The target was ornithine cyclodeaminase from Pseudomonadota, an enzyme that converts ornithine to proline and releases ammonia; the sequence used may be only one domain of it.

Target sequence: MELSNSGVQDLDAAVARADIITAATSASIPVIRGERVRPGTHVDLVGGYRSDMQEADCDVFRGARIFVDDRQNAVQSGDIQIPLQAGVIRDSDIEGDLFDLCRMTAFHRSAGDRTVYKNAGGAHLDLIVSQYVVEQLKPR

The binder was a minibinder of 81 residues, with two strands followed by two helices.

Starting binder: HEDPETRRRRVLVVRTSPRTGERVARTFDLSRKEAREIVARVVELLREGRLDDAEDLFDAISGYAMPSAIASGDPYRLLVN

Modelled complex:
């Protein structure tokens, strides 16, 4: 399979067309505007790990089903902390952490559910790099 | 209607390169099946020293992996195949 990508000139328009959004920036001013995100879209926030970093505005979280990698790490991120402080979400709105997701036997997602996953630990690329290193060390 | 495994979804990746500081945004059209198949391509990009390209592609499938994990209860299946 050949994978091609398209450069984006109008970010808000691209957000409105997306089914899945991944942000891995160092932004302190949001780049993902929730008013542009359609119902049923998944938003994956990877880049904001400090309290002054925020990739998504509070409207992304309003009414969303929210998941995190780790509750302790996530609440240190501006992506979670700022909507909490603004009263847009409460701690009880965080539906699960990564271990809850791994242990679920059933999860019912409606077609209109917006889901948001906050990755405050940056583990995804590290996982792939680790698999690559392991493959290079395997005996043949 | 459509098979959820082969239905293509539009993925938007917005990232800042840690090496250059440049912010880029790219779109990909991927199915769940295609996302599972591209791990080898990420490894190839890493071997070629194309770290920014590898990160863009990984981020595209990472965001796909979380909706799949939420729906199936089987997270990171995409990444550990």
């Amino acid at each position: 399979m050949e994978l091609s990508n398209s450069g984006v000139q109008d970010l808000d328009a691209a957000v409105a067309r997306a089914d899945i959004i991944t942000a891995a920036t160092s932004a302190s001013i949001p780049v993902i505007r929730g008013e542009r995100v359609r119902p049923g879209t998944h938003v994956d926030l990877v880049g904001g790990y400090r309290s002054d970093m925020q990739e998504a505005d509070c409207d992304v979280f309003r009414g969303a089903r929210i998941f995190v990698d780790d509750r302790q790490n996530a609440v240190q991120s501006g992506d979670i902390q700022i909507p909490l402080q603004a009263g847009v979400i409460r701690d009880s709105d965080i539906e699960g952490d990564l271990f809850d997701l791994c242990r679920m036997t059933a999860f019912h997602r409606s077609a209109g559910d917006r889901t948001v996953y906050k990755n405050a630990g940056g583990a995804h690329l590290d996982l792939i790099v680790s698999q690559y290193v392991v493959e290079q060390l395997k005996p043949r | 209607h459509e098979d959820p495994e082969t239905r293509r979804r539009r993925v938007l990746v917005v990232r800042t390169s840690p090496r250059t500081g440049e912010r880029v945004a790219r779109t990909f059209d991927l199915s769940r099946k295609e996302a599972r198949e591209i791990v080898a391509r990420v490894v190839e990009l890493l071997r070629e020293g194309r770290l920014d390209d590898a990160e863009d592609l990984f981020d595209a499938i990472s965001g796909y992996a979380m909706p799949s994990a939420i729906a199936s209860g089987d997270p990171y299946r995409l990444l550990v195949n």

The site centered on an exposed target strand, Ile20 to Ala24. The binder's first strand ran alongside it, joined by backbone hydrogen bonds, with Leu12 set among the target's Leu11, Ala14, Val15 and Ile21. The binder's second strand met the target near Asn5, Ser6 and Val8. Its second helix and the loop before that helix covered a patch that included His42, Phe67, Phe107 and Tyr117. The structures were computed, and every change in binding was a prediction, not a measurement. Each design below was compared with the running best, which at first was the starting binder.

The first design carried the mutations arginine 10 to valine and leucine 79 to methionine, and it scored below the start. Arg10, on strand 1, had lain against the target's Arg17 and Ala18, with its positive charge near that of Arg17. Valine removed the like charges but kept only Ala18, while the backbone bonds to Asp19 and Ile20 held. Met79, in the C-terminal loop, gained Ile20 and His42, yet Tyr64 lost its own contact with Ile20. The shorter side chain at 10 may have covered too little, though the paired mutation blurs this.

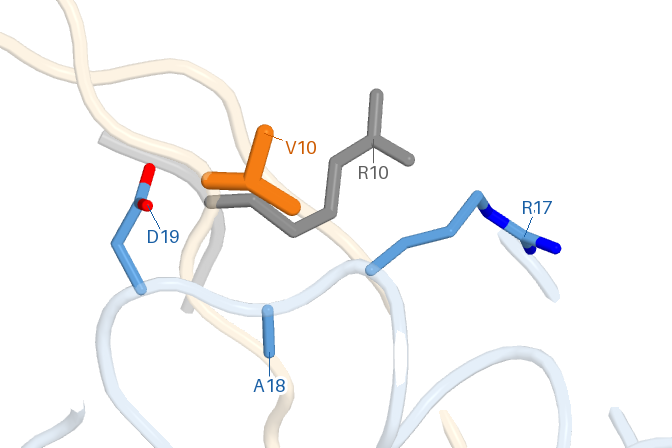
Arginine 10 to valine, with the old side chain gray, the new one orange and the target's Arg17, Ala18 and Asp19 blue. Here and below, any dashes link polar atoms that lie close in one sampled model; a bond that most other predictions lack is treated as absent in the text.

Next came arginine 9 to methionine with methionine 66 to tyrosine, a poorer predicted binder than the start, which therefore remained the running best. On strand 1, Met9 kept the target's Asp19 and added Ile20. On helix 2, Met66 had rested on His42 and Tyr117, and Tyr66 held neither. The larger, more rigid ring probably fitted that patch less well, but the binder also shifted, and the two mutations were not separated.

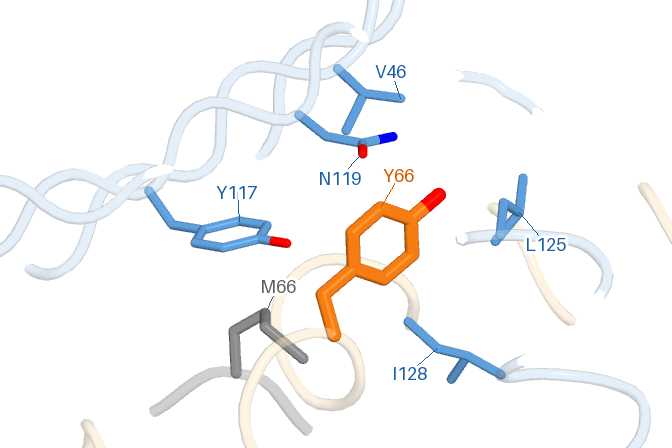
Methionine 66 to tyrosine, with the old binder laid onto the new pose and the target's Tyr117, Leu125 and Ile128 among the residues drawn.

Arginine 10 to isoleucine was then combined with phenylalanine 58 to tyrosine, and predicted affinity was essentially level with the start, so nothing was carried forward. Ile10 gave up the target's Arg17 but kept Ala18 and the backbone bonds. Position 58, on helix 2, had no steady contact before or after. A greasy side chain at 10 could apparently stand in for arginine, perhaps because losing the contact with Arg17 also removed a repulsion.

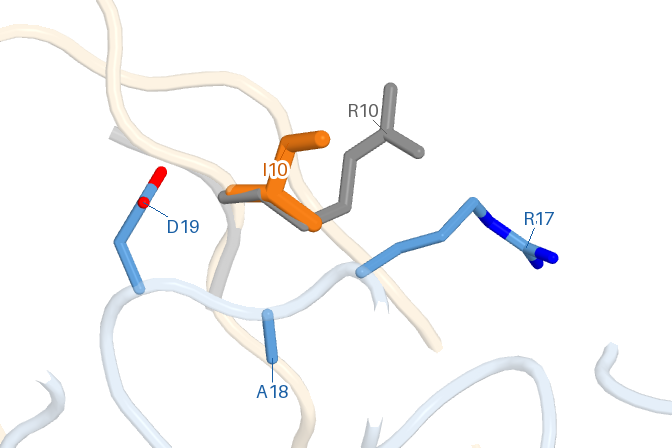
Arginine 10 to isoleucine beside the target's Arg17, Ala18 and Asp19.

The next design paired glutamate 34 to proline with isoleucine 38 to alanine, and it ranked far lower than the start. Both positions sat on helix 1, where Glu34 had touched the target's Met1 and Ile38 had touched Met1 and Leu3. Neither replacement made a steady contact, and the binder settled in a different pose. Proline tends to disrupt helices and alanine offers little surface, so either change could have contributed.

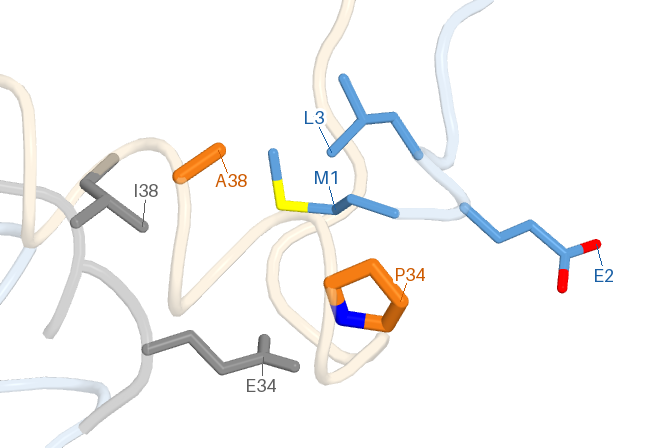
Isoleucine 38 to alanine and glutamate 34 to proline, near the target's Met1, Glu2 and Leu3.

Two strand 1 mutations followed, arginine 10 to tyrosine and leucine 12 to glutamine, and by the model this design was much less likely to bind than the start. Leu12 had filled the greasy pocket formed by the target's Leu11, Ala14, Val15 and Ile21. No placement of the new binder was predicted with confidence, so its contacts could not be read. A polar glutamine in a greasy pocket is a plausible cause, but tyrosine 10 was not tested apart from it.

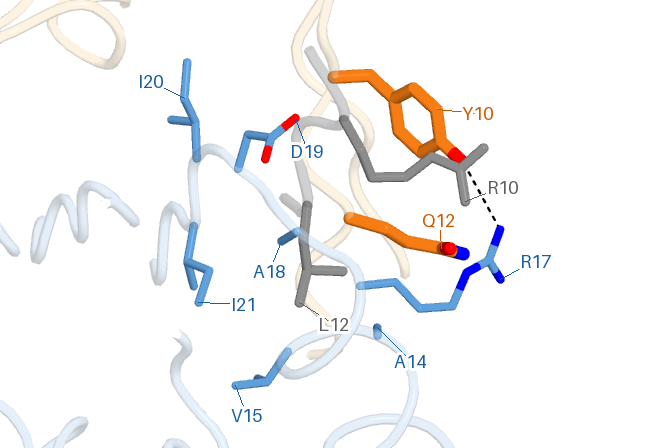
Leucine 12 to glutamine and arginine 10 to tyrosine, with the target's Ala14, Val15, Arg17 and Ile21 among the residues drawn.

With arginine 9 to serine and isoleucine 70 to leucine, the design scored below the start, which stayed in place. Arg9 had lain against the target's Asp19, a partner of opposite charge, whereas the short Ser9 only grazed Asp19 and Ile20. On helix 2, Leu70 kept Phe107 but lost Phe67. Reduced contact at both positions fits the fall, without showing which mattered more.

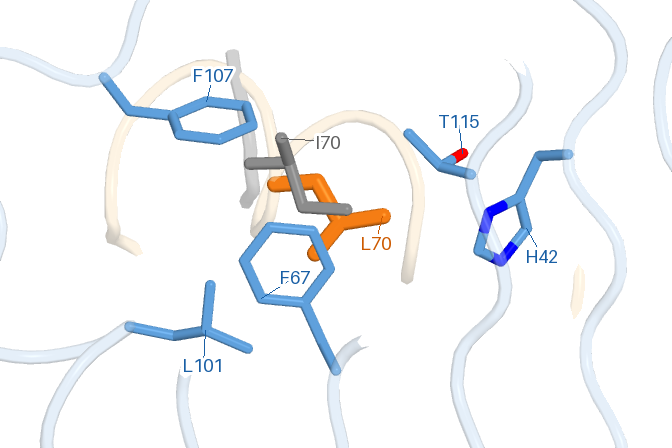
Isoleucine 70 to leucine, near the target's His42, Phe67, Leu101, Phe107 and Thr115.

Isoleucine 70 to alanine and glycine 73 to glutamate came next, and predicted affinity fell relative to the start. Ala70 reached neither Phe67 nor Phe107 on the target. Gly73, in the loop after helix 2, had made only marginal contact with Leu101, Cys102 and Met104, and Glu73 made none that lasted. Alanine was probably too small for the space isoleucine had filled, though the charge added at 73 may also have hurt.

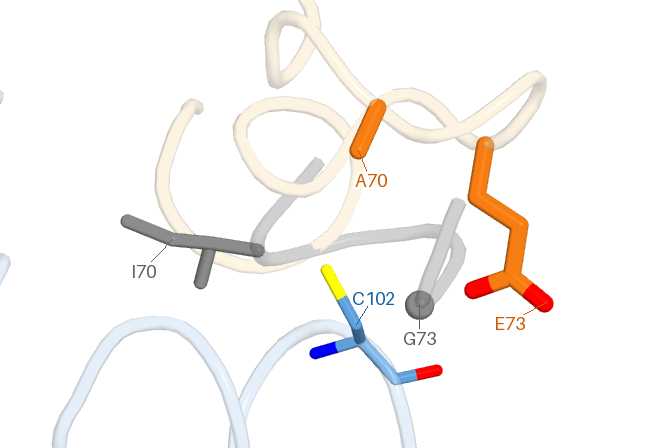
Isoleucine 70 to alanine and glycine 73 to glutamate, with the old binder laid onto the new pose and the target's Cys102 drawn.

Arginine 15 to phenylalanine joined phenylalanine 28 to aspartate in a design that ranked lower than the start. On strand 1, Phe15 still rested on the target's Ala24, as Arg15 had. On strand 2, Phe28 had covered Asn5, and Asp28 did not. Backbone bonds from Ala25 to Val8 and from Thr27 to Ser6 were also lost. Exchanging a broad aromatic side chain for a small charged one may have loosened this edge.

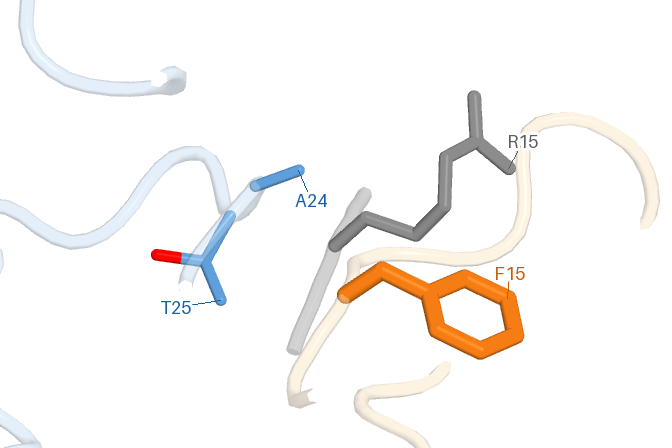
Arginine 15 to phenylalanine, near the target's Ala24 and Thr25.

The mutations leucine 12 to serine and threonine 27 to serine gave another poorer predicted binder than the start. Ser12 hydrogen-bonded to the backbone of the target's Ala14 and kept the strand pairing, but it no longer filled the space beside Leu11, Val15 and Ile21. Ser27, on strand 2, lost its backbone bond to Ser6. One new polar bond probably did not repay the greasy contact given up at 12, although the change at 27 clouds the comparison.

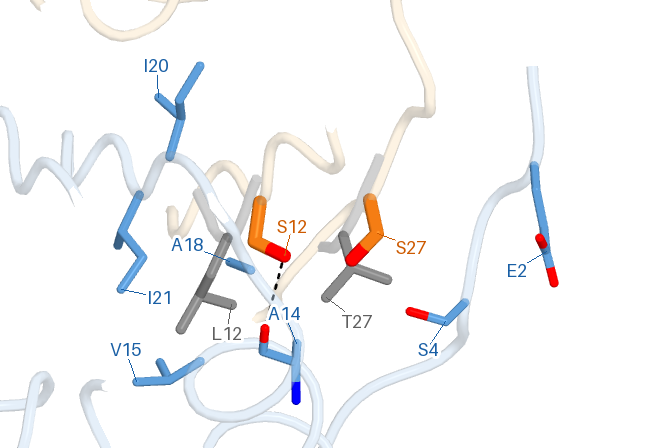
Leucine 12 to serine and threonine 27 to serine, with the target's Ser4, Ala14, Val15 and Ile21 among the residues drawn.

Valine 13 to isoleucine, on strand 1, was tried with tyrosine 76 to glutamine, in the C-terminal loop, and the model rated the pair below the start. Residue 13 made only slight contact with the target's Thr22 before and after. At 76, a marginal touch on Leu127 became an equally marginal one on Glu135. The binder shifted, but these contacts do not explain the drop.

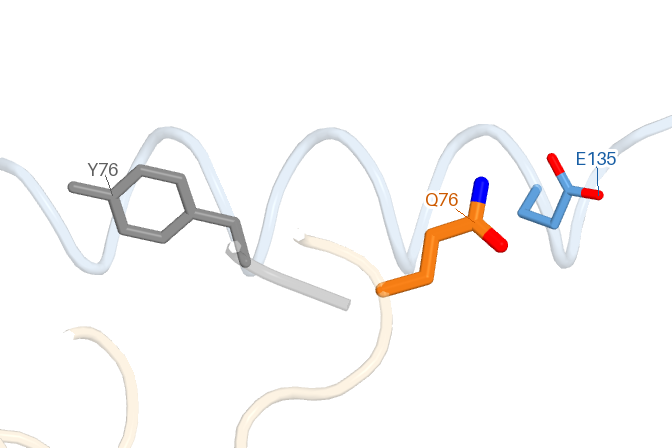
Tyrosine 76 to glutamine, with the old binder laid onto the new pose and the target's Glu135 drawn.

Proline 18 to arginine and proline 67 to methionine were made together, and this design ranked higher than the start, becoming the new running best. Position 18, in the turn between the strands, had no steady target contact either way. Position 67, at helix 2, changed more: Pro67 had met only His42, whereas Met67 lay across Ile20, His42 and Arg109. Ile70 also gained Arg109, and Thr27 gained a hydrogen bond to Ser6. The longer, flexible methionine is the likelier source of the gain, but arginine 18 was never tested alone.

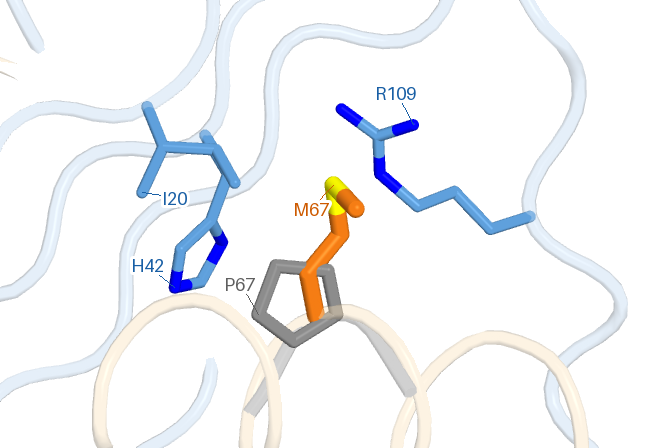
Proline 67 to methionine, beside the target's Ile20, His42 and Arg109.

On that new background, glutamate 37 to lysine was joined by leucine 57 to phenylalanine, and the result scored below the running best. Glu37, on helix 1, had rested on the target's Met1, and Lys37 made no steady contact. Leu57, on helix 2, had covered Leu3, while Phe57 only brushed Met1. Asp59 also lost its backbone bond to Thr22. The larger ring seems to have fitted poorly beside Leu3, though a share of the loss may belong to lysine 37.

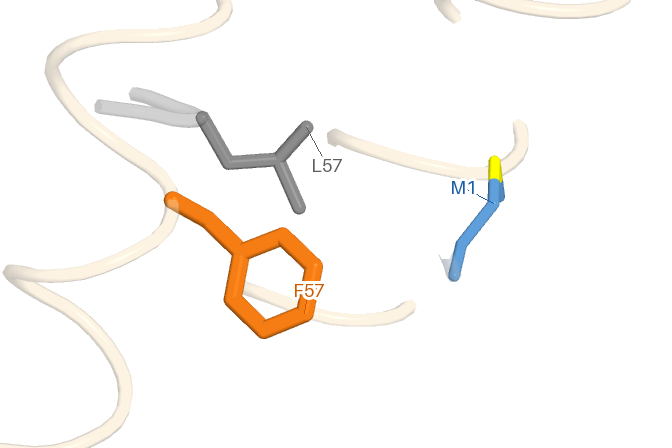
Leucine 57 to phenylalanine, with the old binder laid onto the new pose and the target's Met1 drawn.

Valine 43 to alanine and methionine 67 to glutamine left predicted affinity about where the running best had it, so neither was kept. Position 43, on helix 1, lacked steady contact in both versions. Gln67 still lay on the target's Ile20 and His42 but let go of Arg109. A long side chain, even a polar one, appeared to serve at 67.

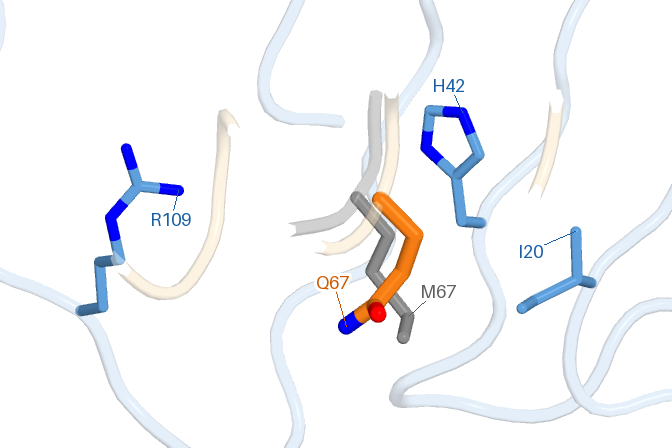
Methionine 67 to glutamine, beside the target's Ile20, His42 and Arg109.

Valine 14 to isoleucine, on strand 1, then came with methionine 67 to leucine, and the design was less likely to bind than the running best, by the model. Ile14 kept its backbone bonds to Thr22 and Ala24 and reached more of the target, adding Leu11, Ala23 and Val31. Leu67 kept only His42, and Asp59 lost its contacts with Thr22. The shorter reach of leucine at 67 may have cost more than isoleucine 14 gained.

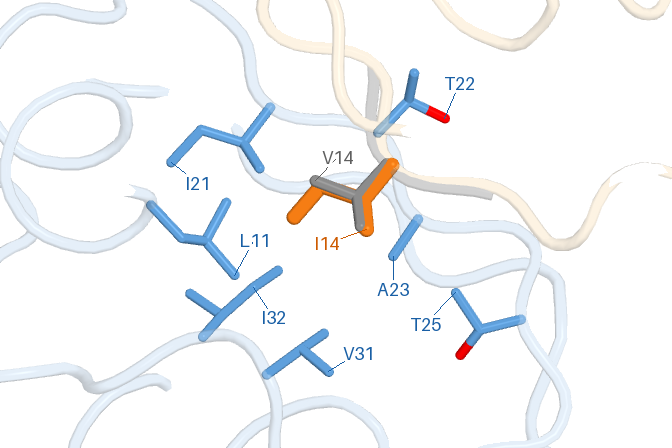
Valine 14 to isoleucine, with the target's Leu11, Ala23, Thr25 and Val31 among the residues drawn.

The following design held alanine 25 to leucine and tyrosine 64 to arginine, and it fell below the running best. On strand 2, Ala25 had paired with the target's Val8 through the backbone; Leu25 lost that pairing and touched Leu11 instead. On helix 2, Tyr64 had rested on Ile20, while Arg64 formed a salt bridge with Asp126. The binder took a different pose, perhaps because leucine was too bulky for the close strand contact, and the new salt bridge did not make up for it.

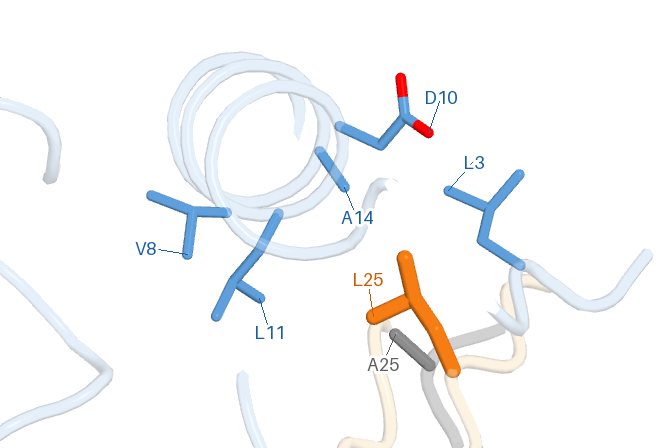
Alanine 25 to leucine, with the target's Leu3, Val8, Leu11 and Ala14 among the residues drawn.

Leucine 51 to glutamate and glycine 63 to alanine, both on helix 2, raised predicted affinity above the running best, and the pair was carried forward. Residue 51 had no steady target contact before or after. Gly63 had only skimmed the target, whereas Ala63 sat firmly against Thr22 and Asp44. Val13 gained Thr22 as well, while Asp59 lost its contacts there. The added methyl group plausibly filled a small gap, but glutamate 51 came with it and its share is unknown.

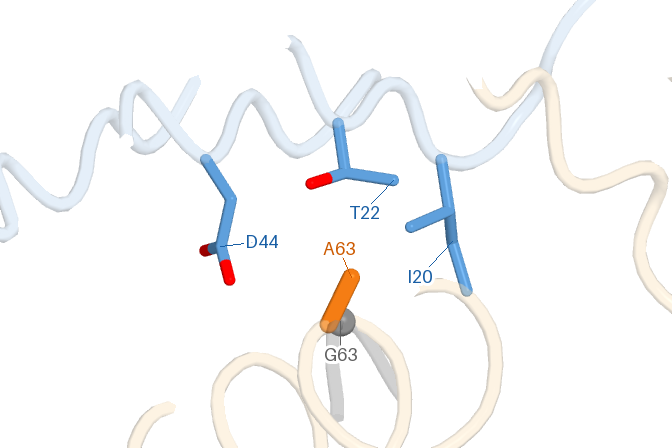
Glycine 63 to alanine, near the target's Ile20, Thr22 and Asp44.

Glutamate 22 to arginine and alanine 69 to leucine produced a design nearly indistinguishable from the running best, which was retained. Position 22, on strand 2, touched nothing steadily. On helix 2, Leu69 made firmer contact with the target's Leu101, but Met66 lost that same residue and Val39 lost Tyr132. The new contact may simply have replaced old ones.

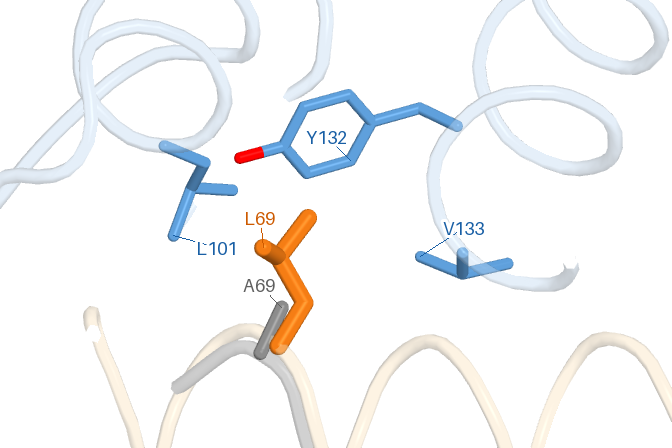
Alanine 69 to leucine, near the target's Leu101, Tyr132 and Val133.

Arginine 15 to phenylalanine returned, now with tyrosine 64 to valine, and the design ranked far below the running best. Phe15 again rested on the target's Ala24. Val64 lost Ile20, and elsewhere Leu57 lost Leu3 and Val39 lost Tyr132. Valine was probably too small to replace the tyrosine ring, though phenylalanine 15 may share the blame.

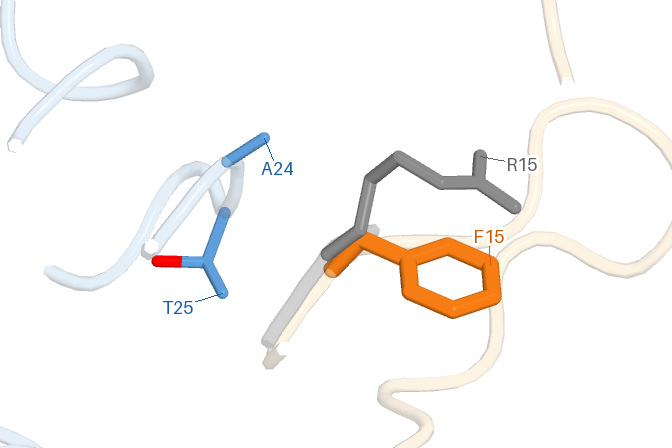
Arginine 15 to phenylalanine, near the target's Ala24 and Thr25.

Another design combined valine 14 to isoleucine with glutamate 22 to arginine, and its score roughly matched that of the running best, so it was not adopted. Ile14 kept the backbone bonds to Thr22 and Ala24 and lay against Leu11, Ala23, Val31 and Ile32, in place of Thr25. Arg22 had no steady contact. The extra greasy surface brought no clear predicted benefit.

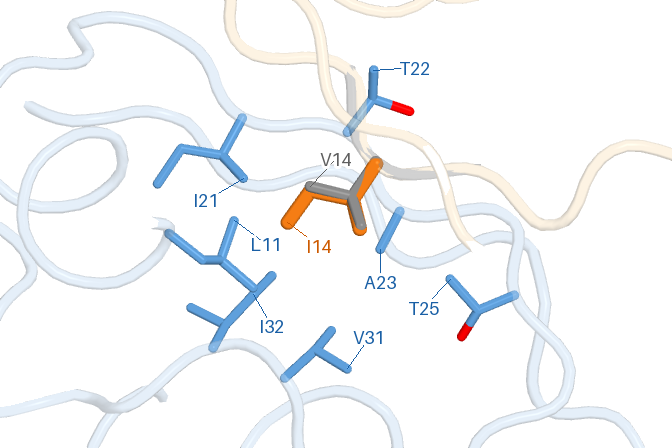
Valine 14 to isoleucine, with the target's Leu11, Ala23, Val31 and Ile32 among the residues drawn.

The best design overall was therefore the start plus proline 18 to arginine, proline 67 to methionine, leucine 51 to glutamate and glycine 63 to alanine. It ranked far above the starting binder, and its interface was predicted with confidence.

Best design: HEDPETRRRRVLVVRTSRRTGERVARTFDLSRKEAREIVARVVELLREGREDDAEDLFDAISAYAMMSAIASGDPYRLLVN

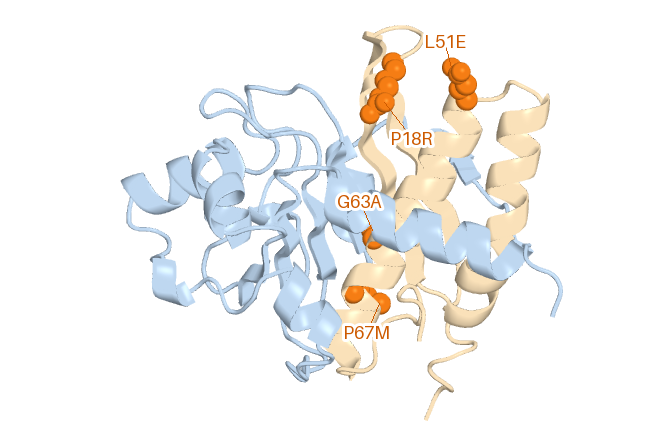
The whole complex, with the target pale blue, the binder pale orange and the side chains that differ from the start shown as orange spheres.

Taken together, the predictions favored a binder whose first strand paired with Ile20 to Ala24 of the target and whose position 12 was greasy: leucine filled the pocket there, and both designs with a polar replacement did worse. Position 10 was more forgiving, since isoleucine roughly matched arginine in its pairing, and isoleucine at 14 was tolerated but not clearly useful. At position 9, arginine was favored over methionine and serine, though never in isolation.

On helix 2, the predictions favored a long, flexible side chain at 67, a small alanine at 63, isoleucine at 70 and tyrosine at 64. Methionine at 66 and leucine at 57 also looked worth keeping, on the evidence of one paired test each. Along the edges, the predictions favored small alanine at 25, phenylalanine at 28 and an intact helix 1 with isoleucine at 38.

The changes to avoid were polar side chains in the pocket at 12, shortened ones at 64 and 70, proline within helix 1, and bulk at 25. Because every design carried two mutations, most of these lessons remain inferences about pairs, and they would need single mutations, and then real binding measurements, to confirm them.